Nanobody variants against an Acinetobacter DUF1905 protein

The target is a DUF1905 domain-containing protein from Acinetobacter, possibly a single domain of it. The site is formed mostly by strands and loops, where aromatic and aliphatic side chains lie among serines and lysines.

Target sequence: MIDNERQFSVESTVQRYSGAGGWHYVIVPKKQAMEIKNYLLQRQSWGLISVTVTVGQSVWKTSIFPDKQSEGYLLPLKAEIRNKEKIYLGDSILFSIALSV

Starting nanobody: QVQLQESGGGLVQPGGSLRLSCAASGFTFSDYDMYWVRQAPEKGLEWVSTILDDDDSKYYKESVKGRFTVSRDNAKNTLYLQMNSLKPEDAAQYYCATALDDENGRWEYYRGQGTQVTVSS

Computed backbone of the complex, before any changes:
Amino acid sequence: MIDNERQFSVESTVQRYSGAGGWHYVIVPKKQAMEIKNYLLQRQSWGLISVTVTVGQSVWKTSIFPDKQSEGYLLPLKAEIRNKEKIYLGDSILFSIALSV
Amino acid sequence: QVQLQESGGGLVQPGGSLRLSCAASGFTFSDYDMYWVRQAPEKGLEWVSTILDDDDSKYYKESVKGRFTVSRDNAKNTLYLQMNSLKPEDAAQYYCATALDDENGRWEYYRGQGTQVTVSS
């Protein structure tokens, strides 16, 4: 059972990254991105934040990275996860992010 | 012991090209996402590009999209960054990096010593 402390719940629409390969992602919106940054106050970050992500029955570790347009973070969605959880372009999905400390 | 060693930096004119390499050892290279980050003088580290452990999912900072291409060769434990149409704003020390977790789920970022990219007319 995941401790609610240091955990962020997000609902976001699955998008496709432009360019070769057509990579899928979701955005952590500006509001939650600011909460994450405030939690990490004064830690030097490379712009990357290590997280554990939960979607449905899947839990995996990855990094999120800045997205200038949304002023939030981009969370990549690997094909393995999308196939397992039946996630498709344009879906609105609920996911949780736990910060790795 | 984790080691990352960047090479391929140098002096180039605006509009020029460079290809950076990063030799990796001390971890199972193919199991981890890899990153390029950079640091200009008196500035913090800045994320540039990500390539996932699936070898094909690639992401870029907006200002370098279309000019930079990240790639990896898992057989050689090597990460690459092809930089085209270089601008003065791209001048920085470039580092390859990765985040490794331990058995307790803690993450640590590792990076090499870096390679200098200088862009001047």

All structures here are computed, and changes in binding come from a model's assessment of each interface, not from measurement. Residues are numbered sequentially along each chain, with no antibody scheme. Edited residues are always the binder's, and those they touch are the target's. Each step modifies the parent sequence, the best design so far, and its edits carry forward only if they improve on it.

Step 1 puts glycine in place of Tyr59 in CDR2, with arginine in place of Gly105 and tryptophan in place of Tyr109 in CDR3. Tyr59 lies against the target's Tyr17, Trp23, Phe65, Leu74 and Pro76, while Gly105 grazes Lys61 and Ser100. Tyr109 rests on Trp46 and Leu48 and hydrogen-bonds to Ser50 and the backbone from Leu48 to Ser50. In silico, affinity declines relative to the parent sequence. No reliable pose emerges, plausibly because glycine leaves a hydrophobic patch uncovered and tryptophan cannot reproduce tyrosine's hydrogen bonds.

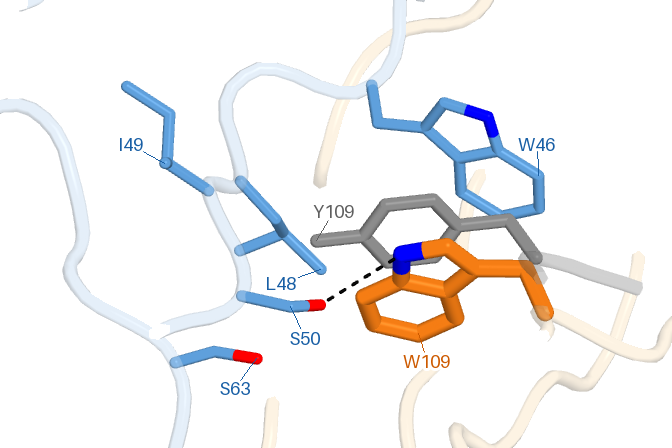
Tryptophan (orange) in place of Tyr109 (gray), with target Trp46, Leu48 and Ser50 in blue. These views use one predicted model apiece and draw its polar contacts as dashes; the text counts only contacts that most of the models share.

Step 2 tries glutamine in place of Leu52, glycine in place of Leu100 and phenylalanine in place of Tyr109. Leu52, in CDR2, touches target Pro76, whereas Leu100, in CDR3, has no steady partner. Taken together, the edits appear to disfavor predicted binding. The binder's placement is uncertain, and the missing tyrosine hydroxyl is one possible cause.

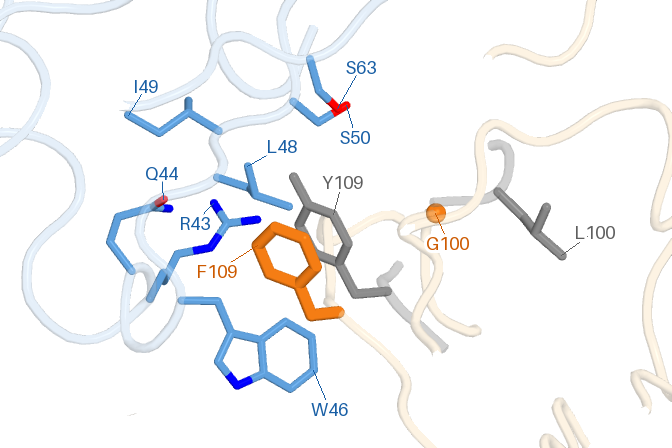
Phenylalanine at 109 and glycine at 100, with target Trp46, Leu48 and Ser50.

Step 3 puts glutamate in place of Thr50, leucine in place of Lys58 and aspartate in place of Tyr59, all in CDR2. Thr50 meets target Phe65 and Lys58 meets Trp23, both within the patch Tyr59 covers. Against the parent sequence, this lowers expected affinity. The model settles on no pose, perhaps because carboxylates are costly to bury against nonpolar rings.

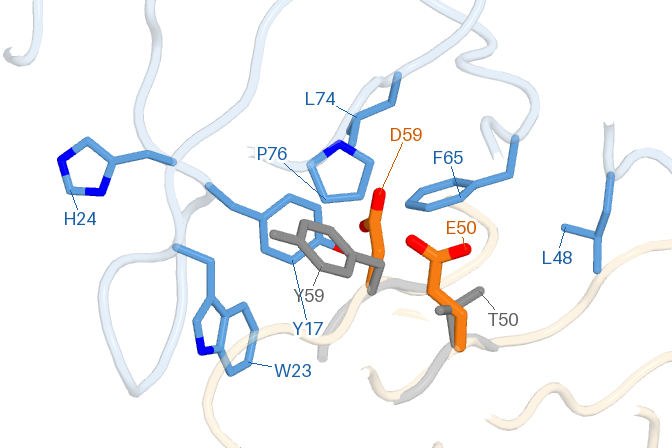
Aspartate at 59 and glutamate at 50, laid onto the parent pose, with target Trp23 and Phe65.

Step 4 has threonine in place of Ser57, asparagine in place of Lys58 and valine in place of Tyr109. Ser57 and Lys58 both lean on target Trp23. Computed affinity falls below that of the parent sequence. The geometry is unresolved, but valine is probably too short to fill the tyrosine's place, and its side chain cannot hydrogen-bond.

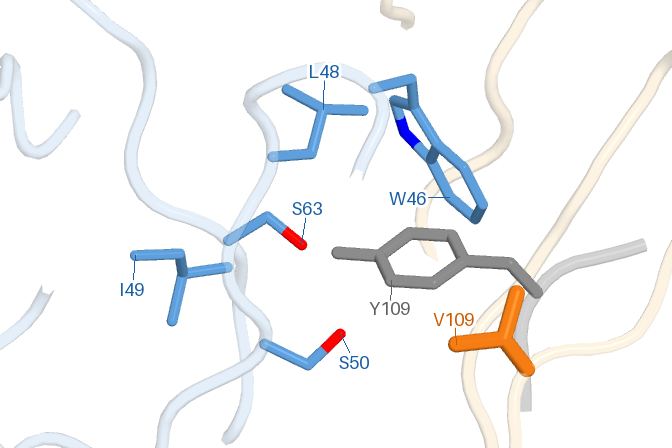
Valine at 109, with target Trp46, Leu48 and Ser50.

Step 5 brings threonine in place of Asp33 in CDR1, tyrosine in place of Asp53 and lysine in place of Gly105. Asp53 forms a salt bridge with target Lys78, and Asp33 brushes Thr62 and Lys78. As a set, these appear to weaken modelled binding. No dependable complex results, and removing negative charge beside Lys78 may contribute.

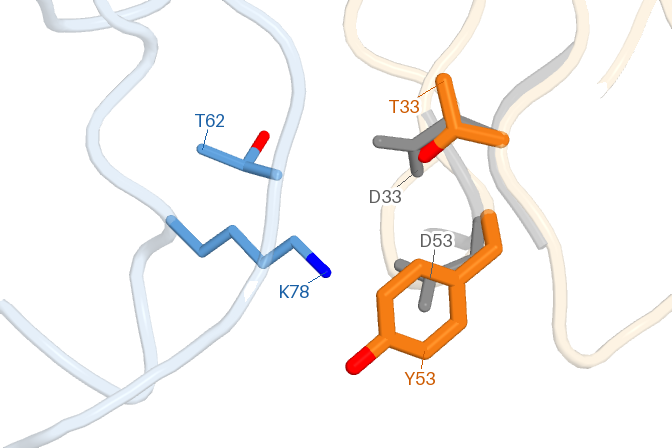
Tyrosine at 53 and threonine at 33, laid onto the parent pose, with target Thr62 and Lys78.

Step 6 puts arginine in place of Asp56, threonine in place of Lys58 and glutamate in place of Arg106. The Asp56 backbone hydrogen-bonds to target Trp23, and Arg106 only just reaches Val101. With the parent sequence as the baseline, predicted affinity drops. The pose is unreliable, and the old contacts offer no clear explanation.

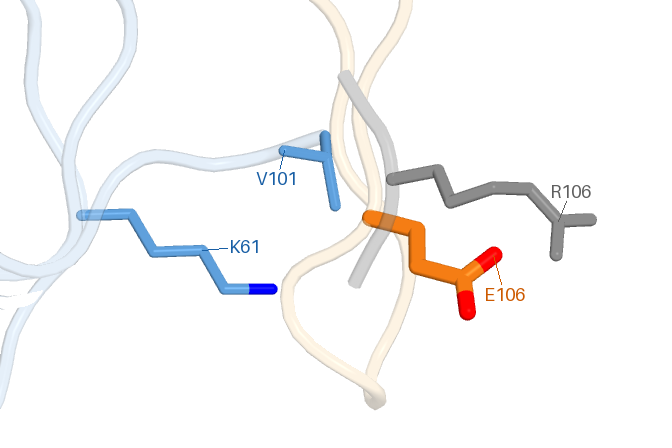
Glutamate at 106, laid onto the parent pose, with target Lys61 and Val101.

Step 7 tries leucine in place of Asp101 and alanine in place of both Tyr109 and Tyr110, all in CDR3. Asp101 makes a salt bridge with target Lys61, and Tyr110 skims Trp46. In silico, the variant binds less well than the parent sequence. It has no settled position, possibly because a charge pair and the aromatic cover on Trp46 go together.

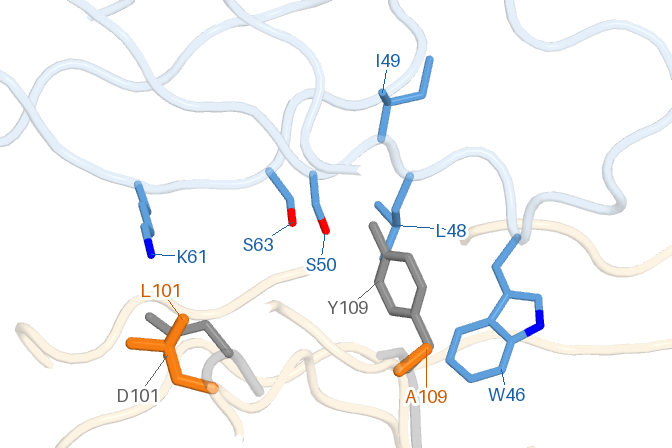
Alanine at 109 and leucine at 101, laid onto the parent pose, with target Trp46 and Lys61.

Step 8 combines aspartate in place of Arg106, proline in place of Trp107 and phenylalanine in place of Tyr109. Trp107 sits against the target's Ser50, Lys61 and Ser100. Together they appear to disfavor computed binding. The model cannot place the binder with confidence; proline may distort CDR3, and the hydroxyl at 109 is again absent.

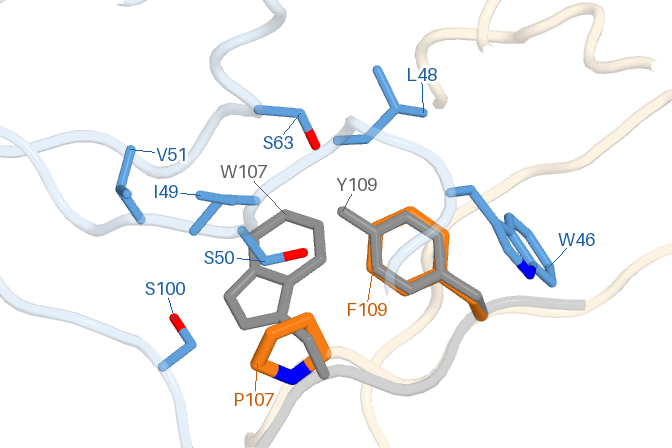
Phenylalanine at 109 and proline at 107, laid onto the parent pose, with target Trp46 and Ser50.

Step 9 puts aspartate in place of Leu52, asparagine in place of Ser57 and tyrosine in place of Trp107, whose respective partners include target Pro76, Trp23 and Lys61. This lowers expected affinity from the parent level. New contacts cannot be assigned, though a charged group probably suits the nonpolar Pro76 ring poorly.

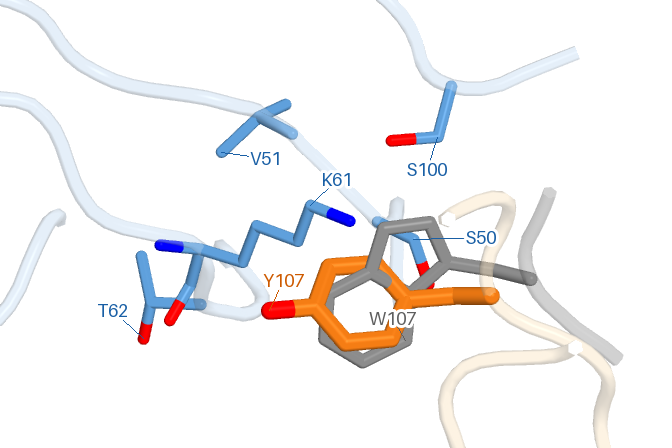
Tyrosine at 107, laid onto the parent pose, with target Ser50 and Lys61.

Step 10 has valine in place of Tyr59, asparagine in place of Tyr109 and valine in place of Tyr110, replacing rings that meet the target around Trp23 and Trp46. Modelled affinity declines relative to the parent sequence. No convincing pose is found, and the shorter side chains likely fail to span those surfaces.

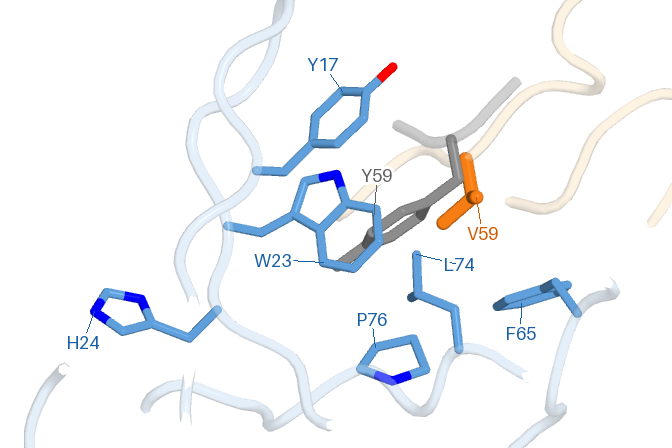
Valine at 59, with target Tyr17, Trp23 and Phe65.

Step 11 introduces phenylalanine in place of Leu52, tyrosine in place of Ser57 and valine in place of Trp107, again opposite target Pro76, Trp23 and Lys61. As a group, the edits appear to hinder predicted binding. The arrangement is uncertain, but the added rings could crowd CDR2.

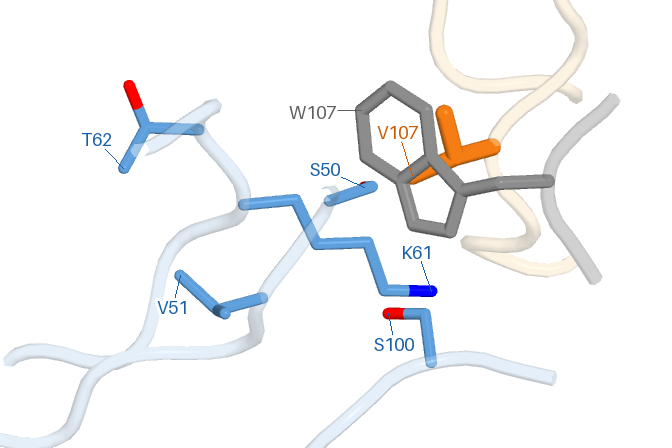
Valine at 107, with target Ser50, Lys61 and Ser100.

Step 12 puts glycine in place of Asp56 and threonine in place of Lys58, both beside target Trp23, with phenylalanine in place of Tyr109. Compared with the parent sequence, this reduces computed affinity. There is no trustworthy pose. Suspicion returns to the lost hydroxyl, although the accompanying edits prevent a firm assignment.

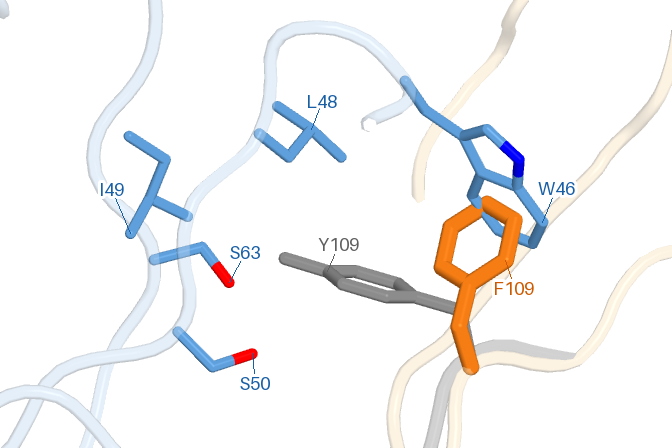
Phenylalanine at 109, laid onto the parent pose, with target Leu48, Ile49 and Ser50.

Step 13 uses threonine in place of Lys58 and phenylalanine in place of both Trp107 and Tyr109, which share target Ser50 as a partner. In silico, affinity falls short of the parent sequence. The complex is poorly defined, perhaps because neither new ring offers the serine a conventional hydrogen bond.

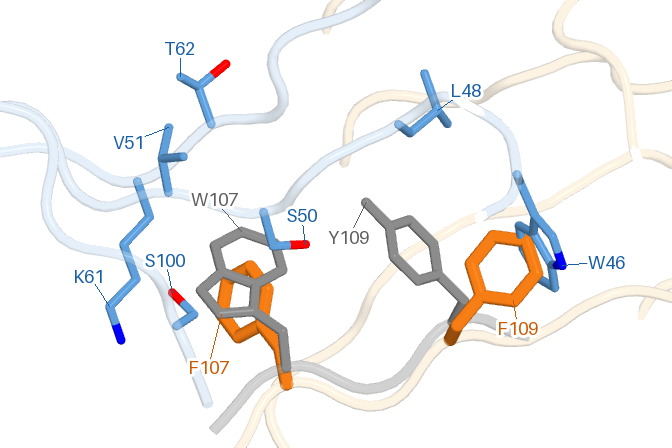
Phenylalanines at 107 and 109, laid onto the parent pose, with target Trp46, Ser50 and Lys61.

Step 14 tries valine in place of Leu52, serine in place of Asp101 and phenylalanine in place of Tyr110, next to target Pro76, Lys61 and Trp46 respectively. Taken together, these appear to disfavor modelled binding. No firm pose results, and giving up the salt bridge to Lys61 is a plausible cost.

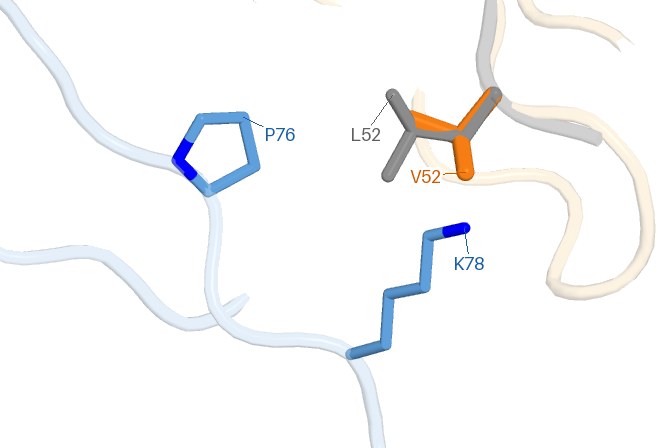
Valine at 52, laid onto the parent pose, with target Pro76 and Lys78.

Step 15 puts asparagine in place of Thr50, arginine in place of Gly105 and glutamate in place of Arg106. Thr50 rests on target Phe65, while the other two make only glancing contact. Predicted affinity drops below the parent baseline. Placement is doubtful; arginine may bring unwelcome bulk and positive charge near target Lys61.

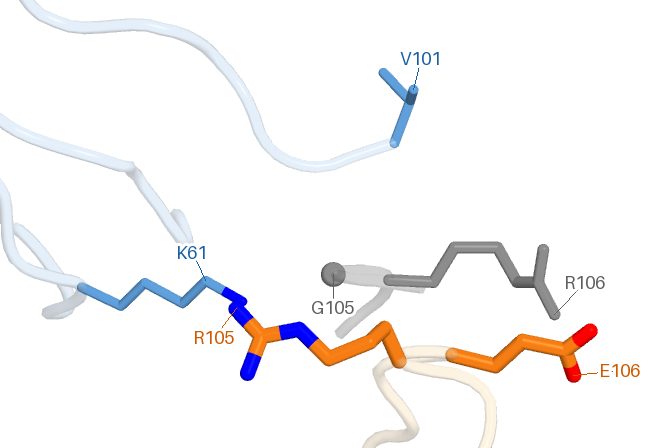
Arginine at 105 and glutamate at 106, laid onto the parent pose, with target Lys61 and Val101.

Step 16 has threonine in place of Lys58, leucine in place of Trp107 and histidine in place of Tyr109. Lys58 touches target Trp23, and both aromatic residues meet Ser50. In silico, affinity improves greatly, and the variant becomes the parent sequence. Leu107 fits against the target's Ser50, Lys61 and Thr62. His109 contacts Trp46, Leu48 and Ser50 and hydrogen-bonds to Ser50 and Ser63, while Thr58 merely grazes Tyr17. Step 13 also has Thr58, so the difference between them lies at 107 and 109. Leucine may fit more easily than a large ring, while histidine preserves both packing and polar bonding.

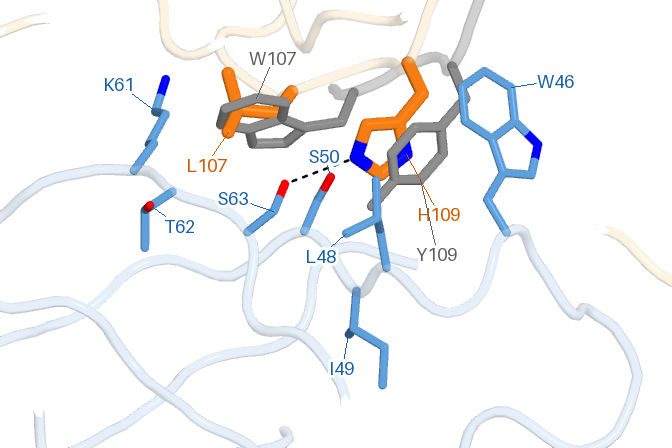
Histidine at 109 and leucine at 107, with target Trp46, Ser50, Lys61 and Ser63.

Step 17 puts leucine in place of Tyr35, tryptophan in place of Asp55 and tyrosine in place of Leu107. Tyr35, in CDR1, lies on target Leu48 and Ser63 and hydrogen-bonds to the latter; Asp55, in CDR2, has no steady contact. As a set, the edits appear to weaken predicted binding relative to the new parent. Leu35 touches Leu48 and Phe65 but lacks the hydrogen bond, Trp55 finds no steady partner, and Tyr107 keeps leucine's neighbors. Binder Asp33 also loses a salt bridge with target Lys78. These polar losses may explain the decline.

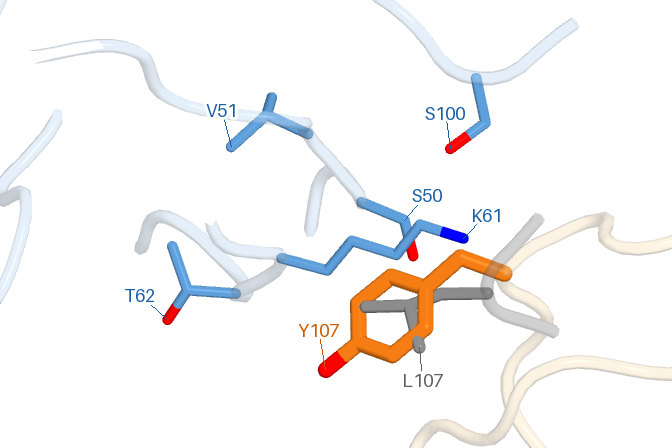
Tyrosine in place of Leu107, with target Ser50, Lys61 and Thr62.

Step 18 brings lysine in place of Thr58, glutamine in place of Leu107 and tyrosine in place of His109. Thr58 skims target Tyr17, and the other two share Ser50. With the parent sequence as the baseline, this raises expected affinity, and all three edits carry forward. Gln107 hydrogen-bonds to target Ser50 while resting on Lys61. Tyr109 covers Trp46, Leu48 and Ser50 and hydrogen-bonds to Ser63 and the Ser50 backbone. Lys58 lightly touches Tyr17 and Trp23, and binder Ala97 loses contact with target Trp46. Glutamine's amide probably suits this polar spot better than leucine's hydrocarbon.

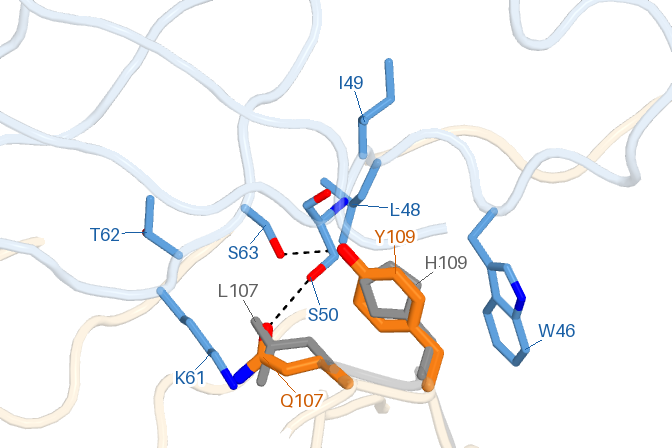
Tyrosine at 109 and glutamine at 107, with target Trp46, Ser50, Lys61 and Ser63.

Step 19 tries tryptophan in place of Lys58, arginine in place of Asp101 and methionine in place of Tyr109. Lys58 is peripheral, Asp101 pairs with target Lys61, and Tyr109 bonds to Ser50 and Ser63. Computed affinity declines sharply, so the parent sequence stays. No credible pose remains. Arginine likely repels Lys61, and methionine supplies neither a ring nor a hydroxyl.

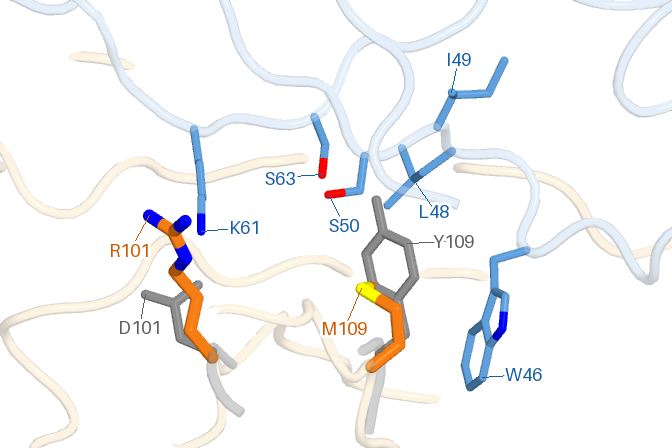
Methionine at 109 and arginine at 101, laid onto the parent pose, with target Trp46, Ser50 and Lys61.

The best design overall comes from step 18: QVQLQESGGGLVQPGGSLRLSCAASGFTFSDYDMYWVRQAPEKGLEWVSTILDDDDSKYYKESVKGRFTVSRDNAKNTLYLQMNSLKPEDAAQYYCATALDDENGRQEYYRGQGTQVTVSS

Because positions 58 and 109 return to their original residues, it differs from the start only by glutamine in place of Trp107. Taken on its own, that edit appears to favor predicted binding strongly, and the modelled interface is confident.

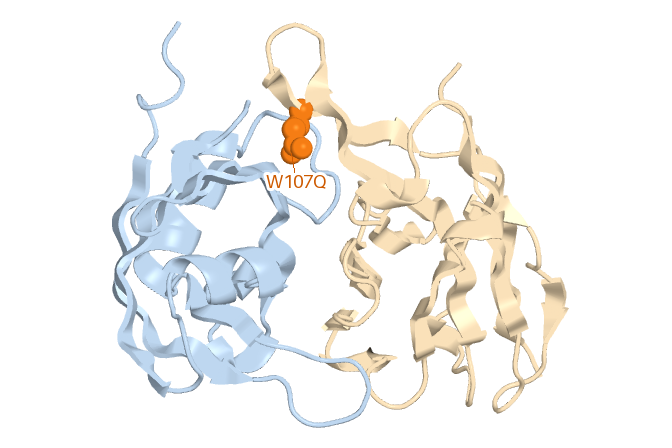
The final complex, with the target pale blue, the binder pale orange and its changed side chain, Gln107, as orange spheres.

Against this target, the predictions most clearly favor glutamine over tryptophan at binder position 107, probably because a slender polar side chain can bond to target Ser50 while lying along Lys61. Other preferences are inferred from contacts and grouped edits. Position 109 does best with a ring that covers target Trp46 and Leu48 and bonds to the nearby serines, as tyrosine and histidine do. Binder Tyr59 fills the hydrophobic patch around target Trp23 and Phe65, supported by the binder's Thr50 and Leu52, while Tyr35 bonds to target Ser63. The binder's framework contributes too, with Leu45 and Arg111 on target Trp46, and Trp47 on target Leu48, Phe65 and Pro66. Acidic side chains are favored at binder positions 33 and 53, opposite target Lys78, and at 101, opposite Lys61. The predictions argue against shrinking the central tyrosines, dropping hydrogen bonding at 109, placing acids on the hydrophobic patch, or facing the target's lysines with positive charge.